Interviewer: The starting design is an antibody Fv against a winged helix-turn-helix domain-containing protein from Bacteroidales.

The target is: MESKLIGIIGENAGVVWRFLNASSSEKFSFEQLKKGTKLKNDELYAAIGWLARENKIQIEENGSKASYSAIEFYF

The Fv is: VH: EVQLVESGGGLMRPGGSLKLSCAASGFTFSDFPMSWVRQTPEKRLEWVATINQDGNNKYYADTEKGRFTISRDNAKNTLYLQLSSLKIEDTAMYYCVRLGTKSDPNSYWGQGTSVTVSS VL: DIKMTQSPSSMYASLGERVTFTCKASQDVNGRVSWFQQRPGKSPKTLIYRASNLLDGVPSRFSGSGSGQDYSLTISSLEYEDMGVYFCLQTDNFPLTFGGGTKLELK

Structure prediction before any mutation:
Amino acid sequence: MESKLIGIIGENAGVVWRFLNASSSEKFSFEQLKKGTKLKNDELYAAIGWLARENKIQIEENGSKASYSAIEFYF
Amino acid sequence: EVQLVESGGGLMRPGGSLKLSCAASGFTFSDFPMSWVRQTPEKRLEWVATINQDGNNKYYADTEKGRFTISRDNAKNTLYLQLSSLKIEDTAMYYCVRLGTKSDPNSYWGQGTSVTVSS
Amino acid sequence: DIKMTQSPSSMYASLGERVTFTCKASQDVNGRVSWFQQRPGKSPKTLIYRASNLLDGVPSRFSGSGSGQDYSLTISSLEYEDMGVYFCLQTDNFPLTFGGGTKLELK
């Protein structure tokens, strides 16, 4: 049986994923995601974790900053 | 103009290893994700592997074994596919594909390099 | 794995005819379907991304549509150069999977 918290995390993942796809920008910082989605830190990390588990978000950690983008393959 | 030239294919025995290369030119190589797609003798297309722009994220169709390794050298404008523990069913034409991005969705396919695995 | 079903495996059509290819996914793929043309003896070429967006250089007689599990590619008026095999691909979930292809033959 799914908990209500799991459902909320999934909905927040949907919010993040739609934000990633709605902009012309390809990559976003954590702060840009937080501003654009209006999610709190904990909510955003959980949503990112959900998307990462589903292979829907790309995280690039070269150097001191992470950037986030929707996994989108243009074959 | 975008060019992708695959090489390194050949005739192999089962259990062998082979490294395919794809030389890229005509675009900024590090700006684009790259992929390998193969076409079987029955003409079915099969996704093999994809690698992001800086090489830090790799995705594979064959998750249960790690027989294949995708890599890229952005200084040499070259994409690689290491094939190990080859099986007869790996026989295919292997295509290098430059994937598009959100800002440039155009994709390009090379001419392919042939891999035949037979006993 | 998401199965992409293309049927029939072969189609026959006359020049100038409207031709429609179909591709059915085993689950919702959220519009993340691409279409490819492979002319005899050539590498595949991408025609459509994200269900309905034509790539540069693709003739306007090609169009794509669909949502959920059901996707289609249409040639509004068949030309001789359109002969070949047409493939769909879903990119919504791993592993990425192609359909089996539909061969388009004249007549």

With each chain numbered sequentially, how does it sit?

Designer: Every structure and binding outcome here is a computer prediction, not a measurement. The target's final residue, F75, nestles between the antibody chains, among heavy-chain V37, W47 and L99 and light-chain F36, L89 and L96. Target F73 and Y74 pack against the surrounding loops, while light-chain R32 forms a salt bridge with target E72.

Interviewer: The first round is light-chain Y49E, at a framework tyrosine that packs on target Y74. Would swapping it in improve the design?

Designer: No, it's predicted to be a lateral change. Glutamate still touches Y74, so the ring seems dispensable. The starting design remains the parent sequence.

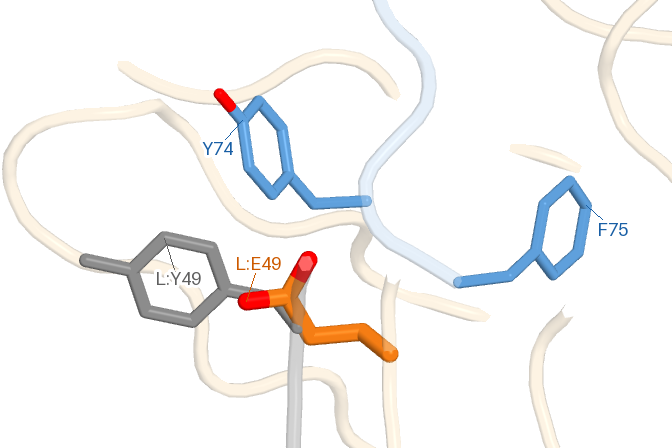
Light-chain Y49E beside target Y74 and F75, with the old side chain gray, the new one orange and target residues blue. Only one of the repeated predictions is pictured each time, with dashes for its possible hydrogen bonds; the text follows the consensus of the predictions, so the two can differ.

Interviewer: Heavy-chain D54, in CDR-H2, has no steady target contact. Does D54L weaken or strengthen the association?

Designer: Neither, in the prediction. Leucine only grazes target E60, probably burying too little surface to matter.

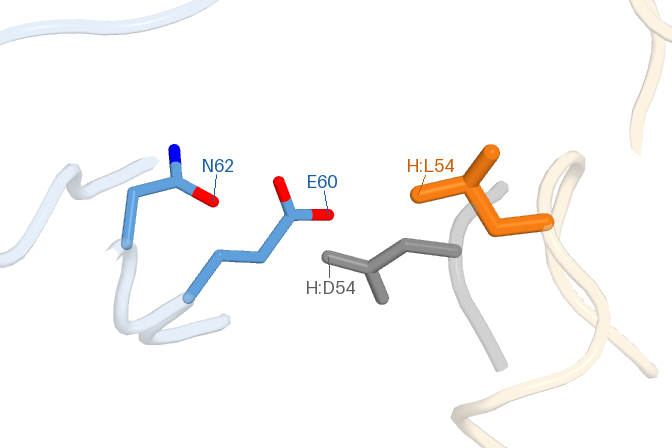
Heavy-chain D54L with target E60 and N62.

Interviewer: Heavy-chain P105, in CDR-H3, packs on target Y74. Is P105F an improvement or a regression?

Designer: It's expected to perform on par. Phenylalanine touches the same tyrosine, and the larger ring apparently adds little. The parent sequence stays.

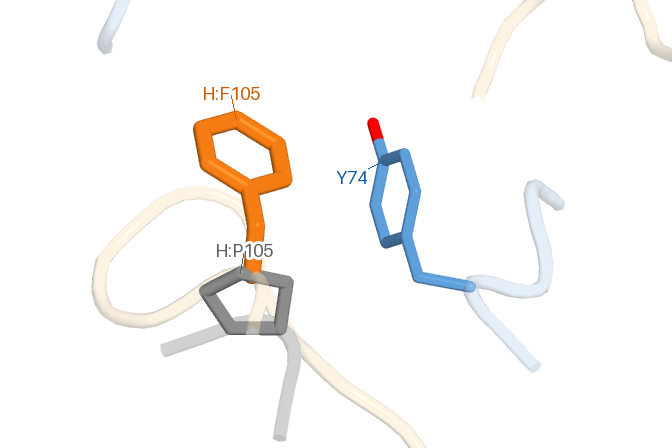
Heavy-chain P105F with target Y74.

Interviewer: Light-chain F94, in CDR-L3, packs on target N55, I71 and F73. Is F94W likely to harm binding?

Designer: No, it's likely beneficial, and this becomes the parent sequence. Tryptophan gives up I71 but keeps N55 and F73, and hydrogen-bonds to the N55 backbone. Its ring NH, which phenylalanine lacks, may explain the gain. Elsewhere, heavy-chain P33 reaches target F73, and the backbone of light-chain N30 bonds to target N21.

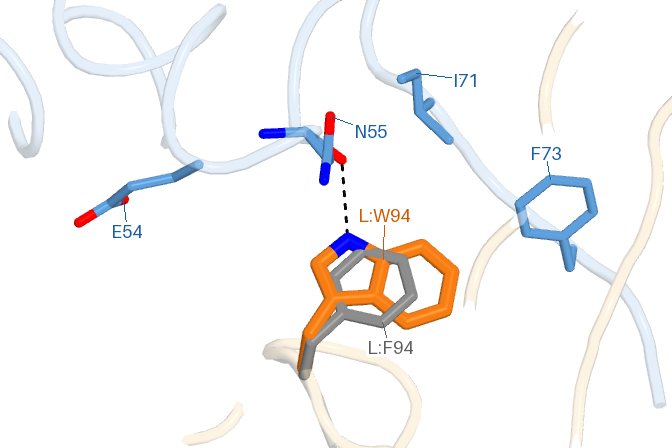
Light-chain F94W with target E54, N55, I71 and F73, the old binder laid onto the new pose.

Interviewer: Take that N30 in CDR-L1, with its backbone bond to target N21. Would light-chain N30E improve on the parent sequence?

Designer: No, it's a predicted setback. Glutamate finds no steady contact, and nearby light-chain R32 loses its bond to the target I71 backbone. The replacement may unsettle the loop.

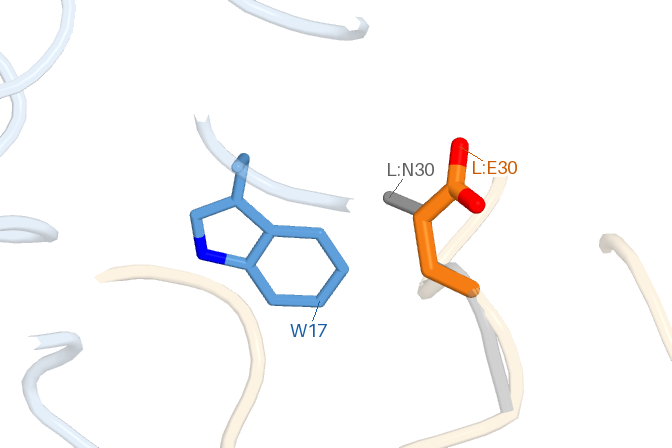
Light-chain N30E with target W17, the old binder laid onto the new pose.

Interviewer: Heavy-chain T50, in CDR-H2, packs on target F73. Does T50Q weaken or strengthen the association?

Designer: It weakens it greatly in the model. Glutamine still touches F73, but heavy-chain P33 and Y59 no longer do. The longer polar side chain probably crowds a spot that suits compact threonine.

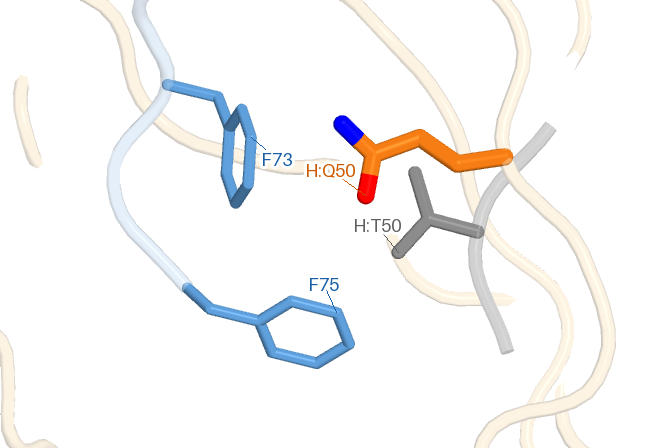
Heavy-chain T50Q with target F73 and F75.

Interviewer: Back at light-chain N30, whose backbone bonds to target N21, is N30W an improvement or a regression?

Designer: A predicted regression. Tryptophan packs on target R18, but the N21 bond goes, and light-chain R32 again loses the target I71 backbone. Since two very different replacements do this, asparagine may help maintain the loop's shape.

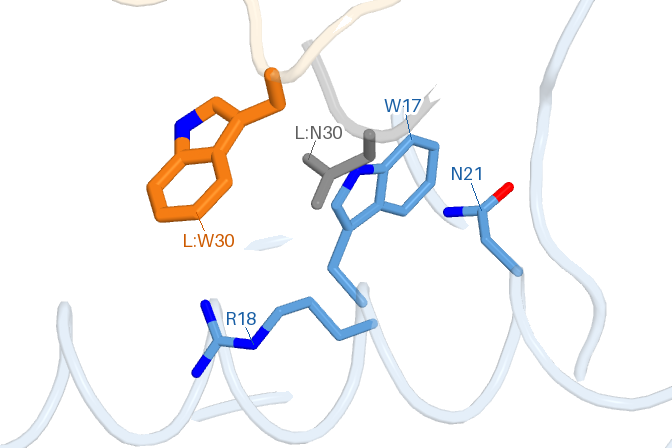
Light-chain N30W with target W17, R18 and N21.

Interviewer: Heavy-chain G100, in CDR-H3, makes a backbone-to-backbone hydrogen bond with target Y74. Is G100I likely to harm binding?

Designer: Yes, likely very harmful. The bond survives and isoleucine adds packing on target Y74 and F75, but heavy-chain S107 stops packing on F75, and light-chain N30 and R32 each lose a hydrogen bond. A branched side chain may push the target out of position.

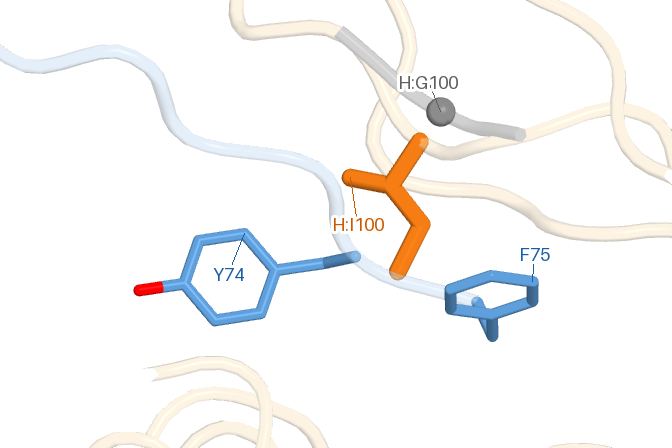
Heavy-chain G100I with target Y74 and F75.

Interviewer: Light-chain D92, in CDR-L3, now hydrogen-bonds to target W17 and, through its own backbone, to target K56. Would swapping in D92S improve the design?

Designer: Yes, it's a predicted improvement, and the new parent sequence. Serine only brushes those residues, while light-chain N30 gains packing on W17. A small neutral side chain may let that region settle, though the contacts don't fully explain the gain.

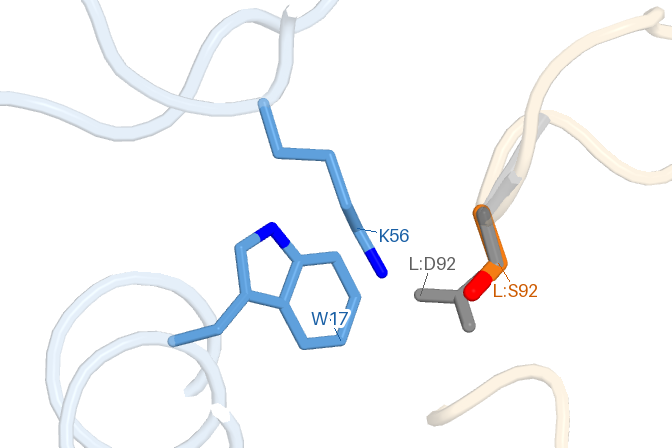
Light-chain D92S with target W17 and K56.

Interviewer: Heavy-chain N57, in CDR-H2, has no steady target contact at this stage. Does N57G weaken or strengthen the association?

Designer: It's predicted to weaken it sharply. Glycine makes no steady contact either, and light-chain N30 loses target W17. That hardly accounts for so large a drop; perhaps glycine makes CDR-H2 too flexible.

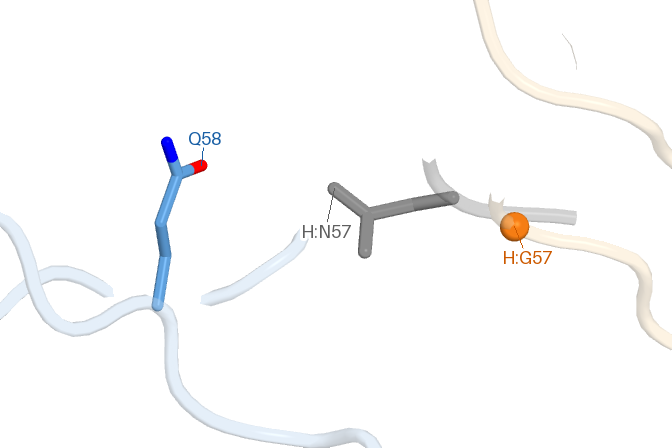
Heavy-chain N57G with target Q58.

Interviewer: Light-chain W94 packs on target N55 and F73 and bonds to the N55 backbone. With S92 in place, is the reversion W94F an improvement or a regression?

Designer: A large regression in predicted binding. Phenylalanine keeps the packing but cannot make the hydrogen bond. Heavy-chain P33 also loses target F73, and light-chain N30 loses target W17 and N21. This supports the idea that tryptophan steadies the wider pose.

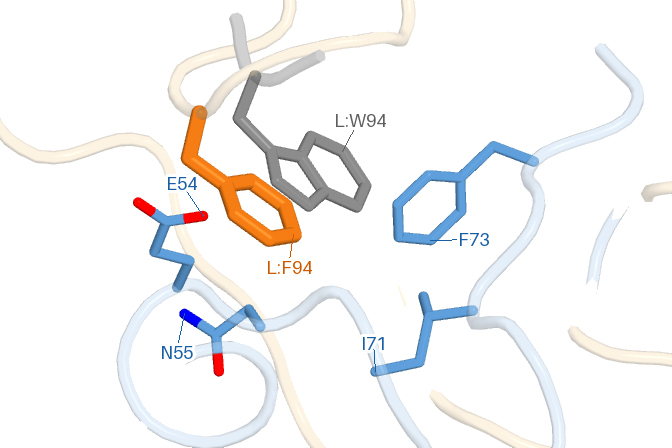
Light-chain W94F with target E54, N55, I71 and F73.

Interviewer: Light-chain Y49 still packs on target Y74. Is Y49R likely to harm binding?

Designer: No, likely neutral, so the parent sequence stays. Arginine also packs on Y74, although a few heavy-chain contacts drop away. Tolerance of either charge suggests a permissive, partly exposed position.

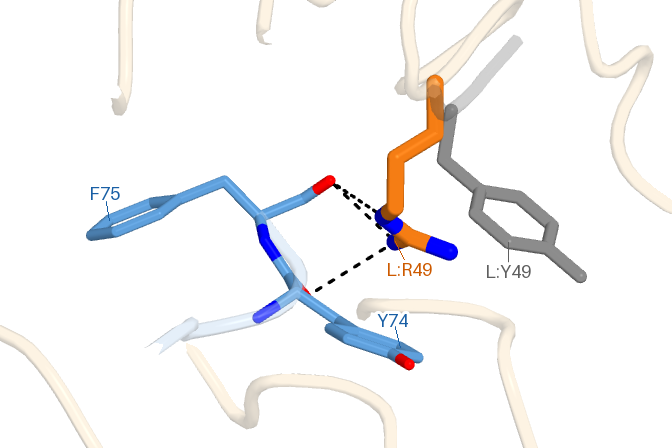
Light-chain Y49R with target Y74 and F75.

Interviewer: Light-chain R50, in CDR-L2, now forms a salt bridge with target E72 and hydrogen-bonds to target N21, including its backbone. Would R50E improve the design?

Designer: No, it's a major predicted setback. The variant has no reliable modelled placement, so I can't describe new contacts. Presumably glutamate repels E72 and cannot donate arginine's hydrogen bonds.

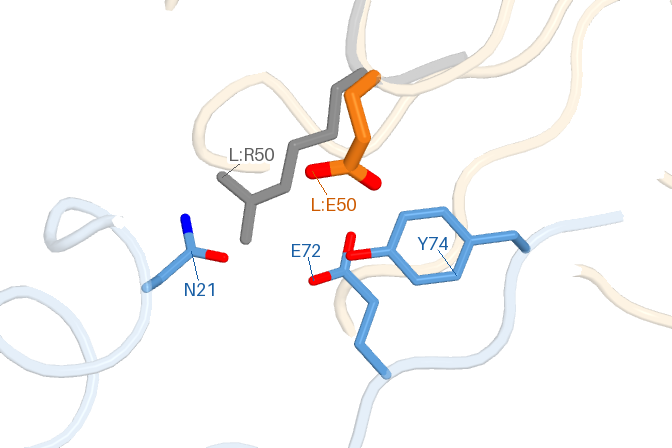
Light-chain R50E with target N21, E72 and Y74, the variant laid onto the earlier design's pose.

Interviewer: Heavy-chain Y59, in CDR-H2, packs on target N55 and F73. Does Y59G weaken or strengthen the association?

Designer: It's expected to weaken it severely, and how the variant sits is uncertain. Removing the ring probably takes away a wall that supports F73.

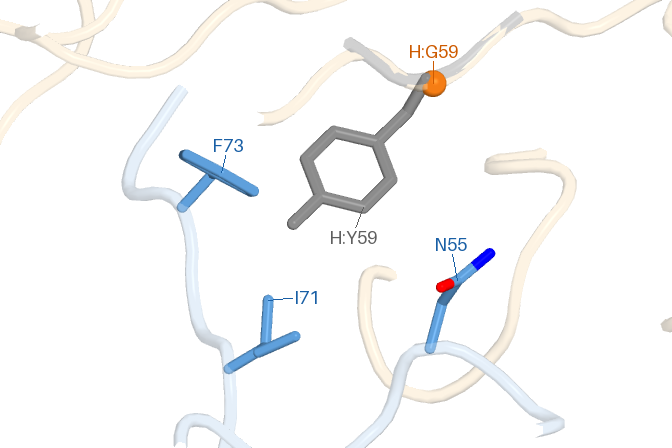
Heavy-chain Y59G with target N55, I71 and F73, the variant laid onto the earlier design's pose.

Interviewer: Heavy-chain L99, in CDR-H3, packs on target F73, Y74 and F75. Is L99A an improvement or a regression?

Designer: A steep predicted regression. Alanine scarcely reaches those rings, and heavy-chain V37 and W47 lose F75. Shortening leucine likely leaves a gap in the hydrophobic center of the interface.

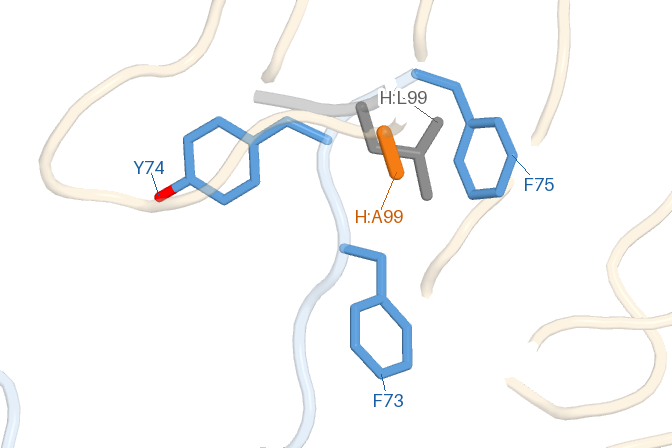
Heavy-chain L99A with target F73, Y74 and F75.

Interviewer: Returning to heavy-chain Y59, against target N55 and F73, is Y59W likely to harm binding?

Designer: Yes, likely very harmful. Tryptophan keeps both contacts and adds target I71, but light-chain N30 loses target W17 and N21, and light-chain R32 loses the I71 backbone. The bigger ring may shift the target. With glycine also far worse, the position seems to need something of tyrosine's size and shape.

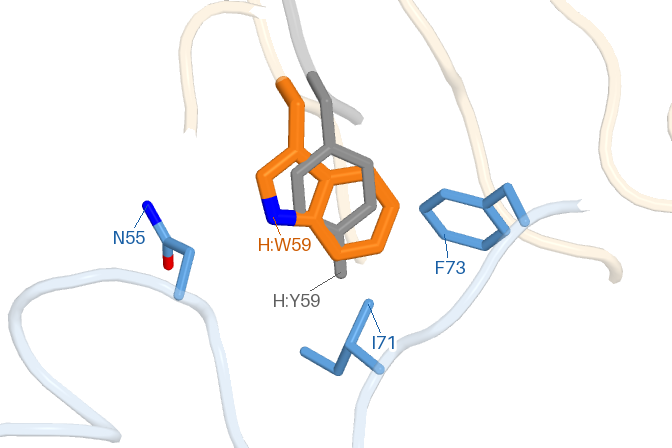
Heavy-chain Y59W with target N55, I71 and F73.

Interviewer: Which design is best overall?

Designer: The one carrying light-chain F94W and D92S. Its predicted binding is far better than the starting design's, with moderate confidence in the modelled interface.

Its sequence is: VH: EVQLVESGGGLMRPGGSLKLSCAASGFTFSDFPMSWVRQTPEKRLEWVATINQDGNNKYYADTEKGRFTISRDNAKNTLYLQLSSLKIEDTAMYYCVRLGTKSDPNSYWGQGTSVTVSS VL: DIKMTQSPSSMYASLGERVTFTCKASQDVNGRVSWFQQRPGKSPKTLIYRASNLLDGVPSRFSGSGSGQDYSLTISSLEYEDMGVYFCLQTSNWPLTFGGGTKLELK

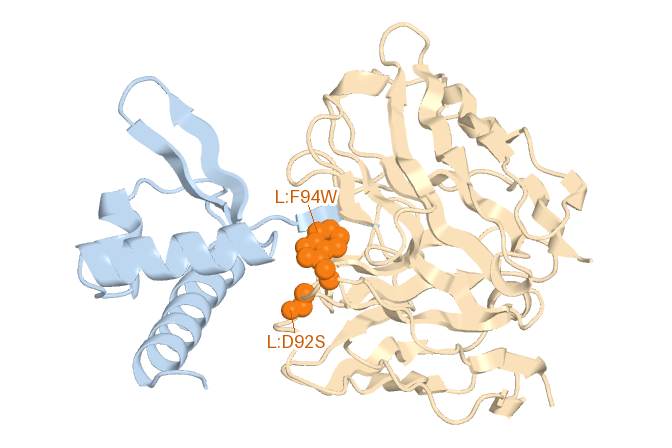
The final complex, with the target pale blue, the binder pale orange and side chains that differ from the start as orange spheres.

Interviewer: What does this target want from a binder?

Designer: The predictions favor a close fit around target F73, Y74 and F75, with F75 held between the chains. That means a hydrophobic side chain with leucine's reach at heavy-chain 99, glycine at 100, compact threonine at 50 and tyrosine at 59.

Around that center, they favor tryptophan at light-chain 94, bonding to the target N55 backbone, and small, neutral serine at light-chain 92. Light-chain R32 and R50 supply positive charge and hydrogen bonds for target E72 and N21, though only R50 is probed by a replacement. Light-chain N30 and heavy-chain N57 are worth keeping, possibly for loop shape, whereas light-chain 49 and heavy-chain 54 and 105 tolerate the changes tried.

The predictions argue against negative charge at light-chain 50, hollowing out the packing around the target's aromatic tail, and adding bulk at heavy-chain 50, 59 or 100, where a larger side chain costs contacts elsewhere.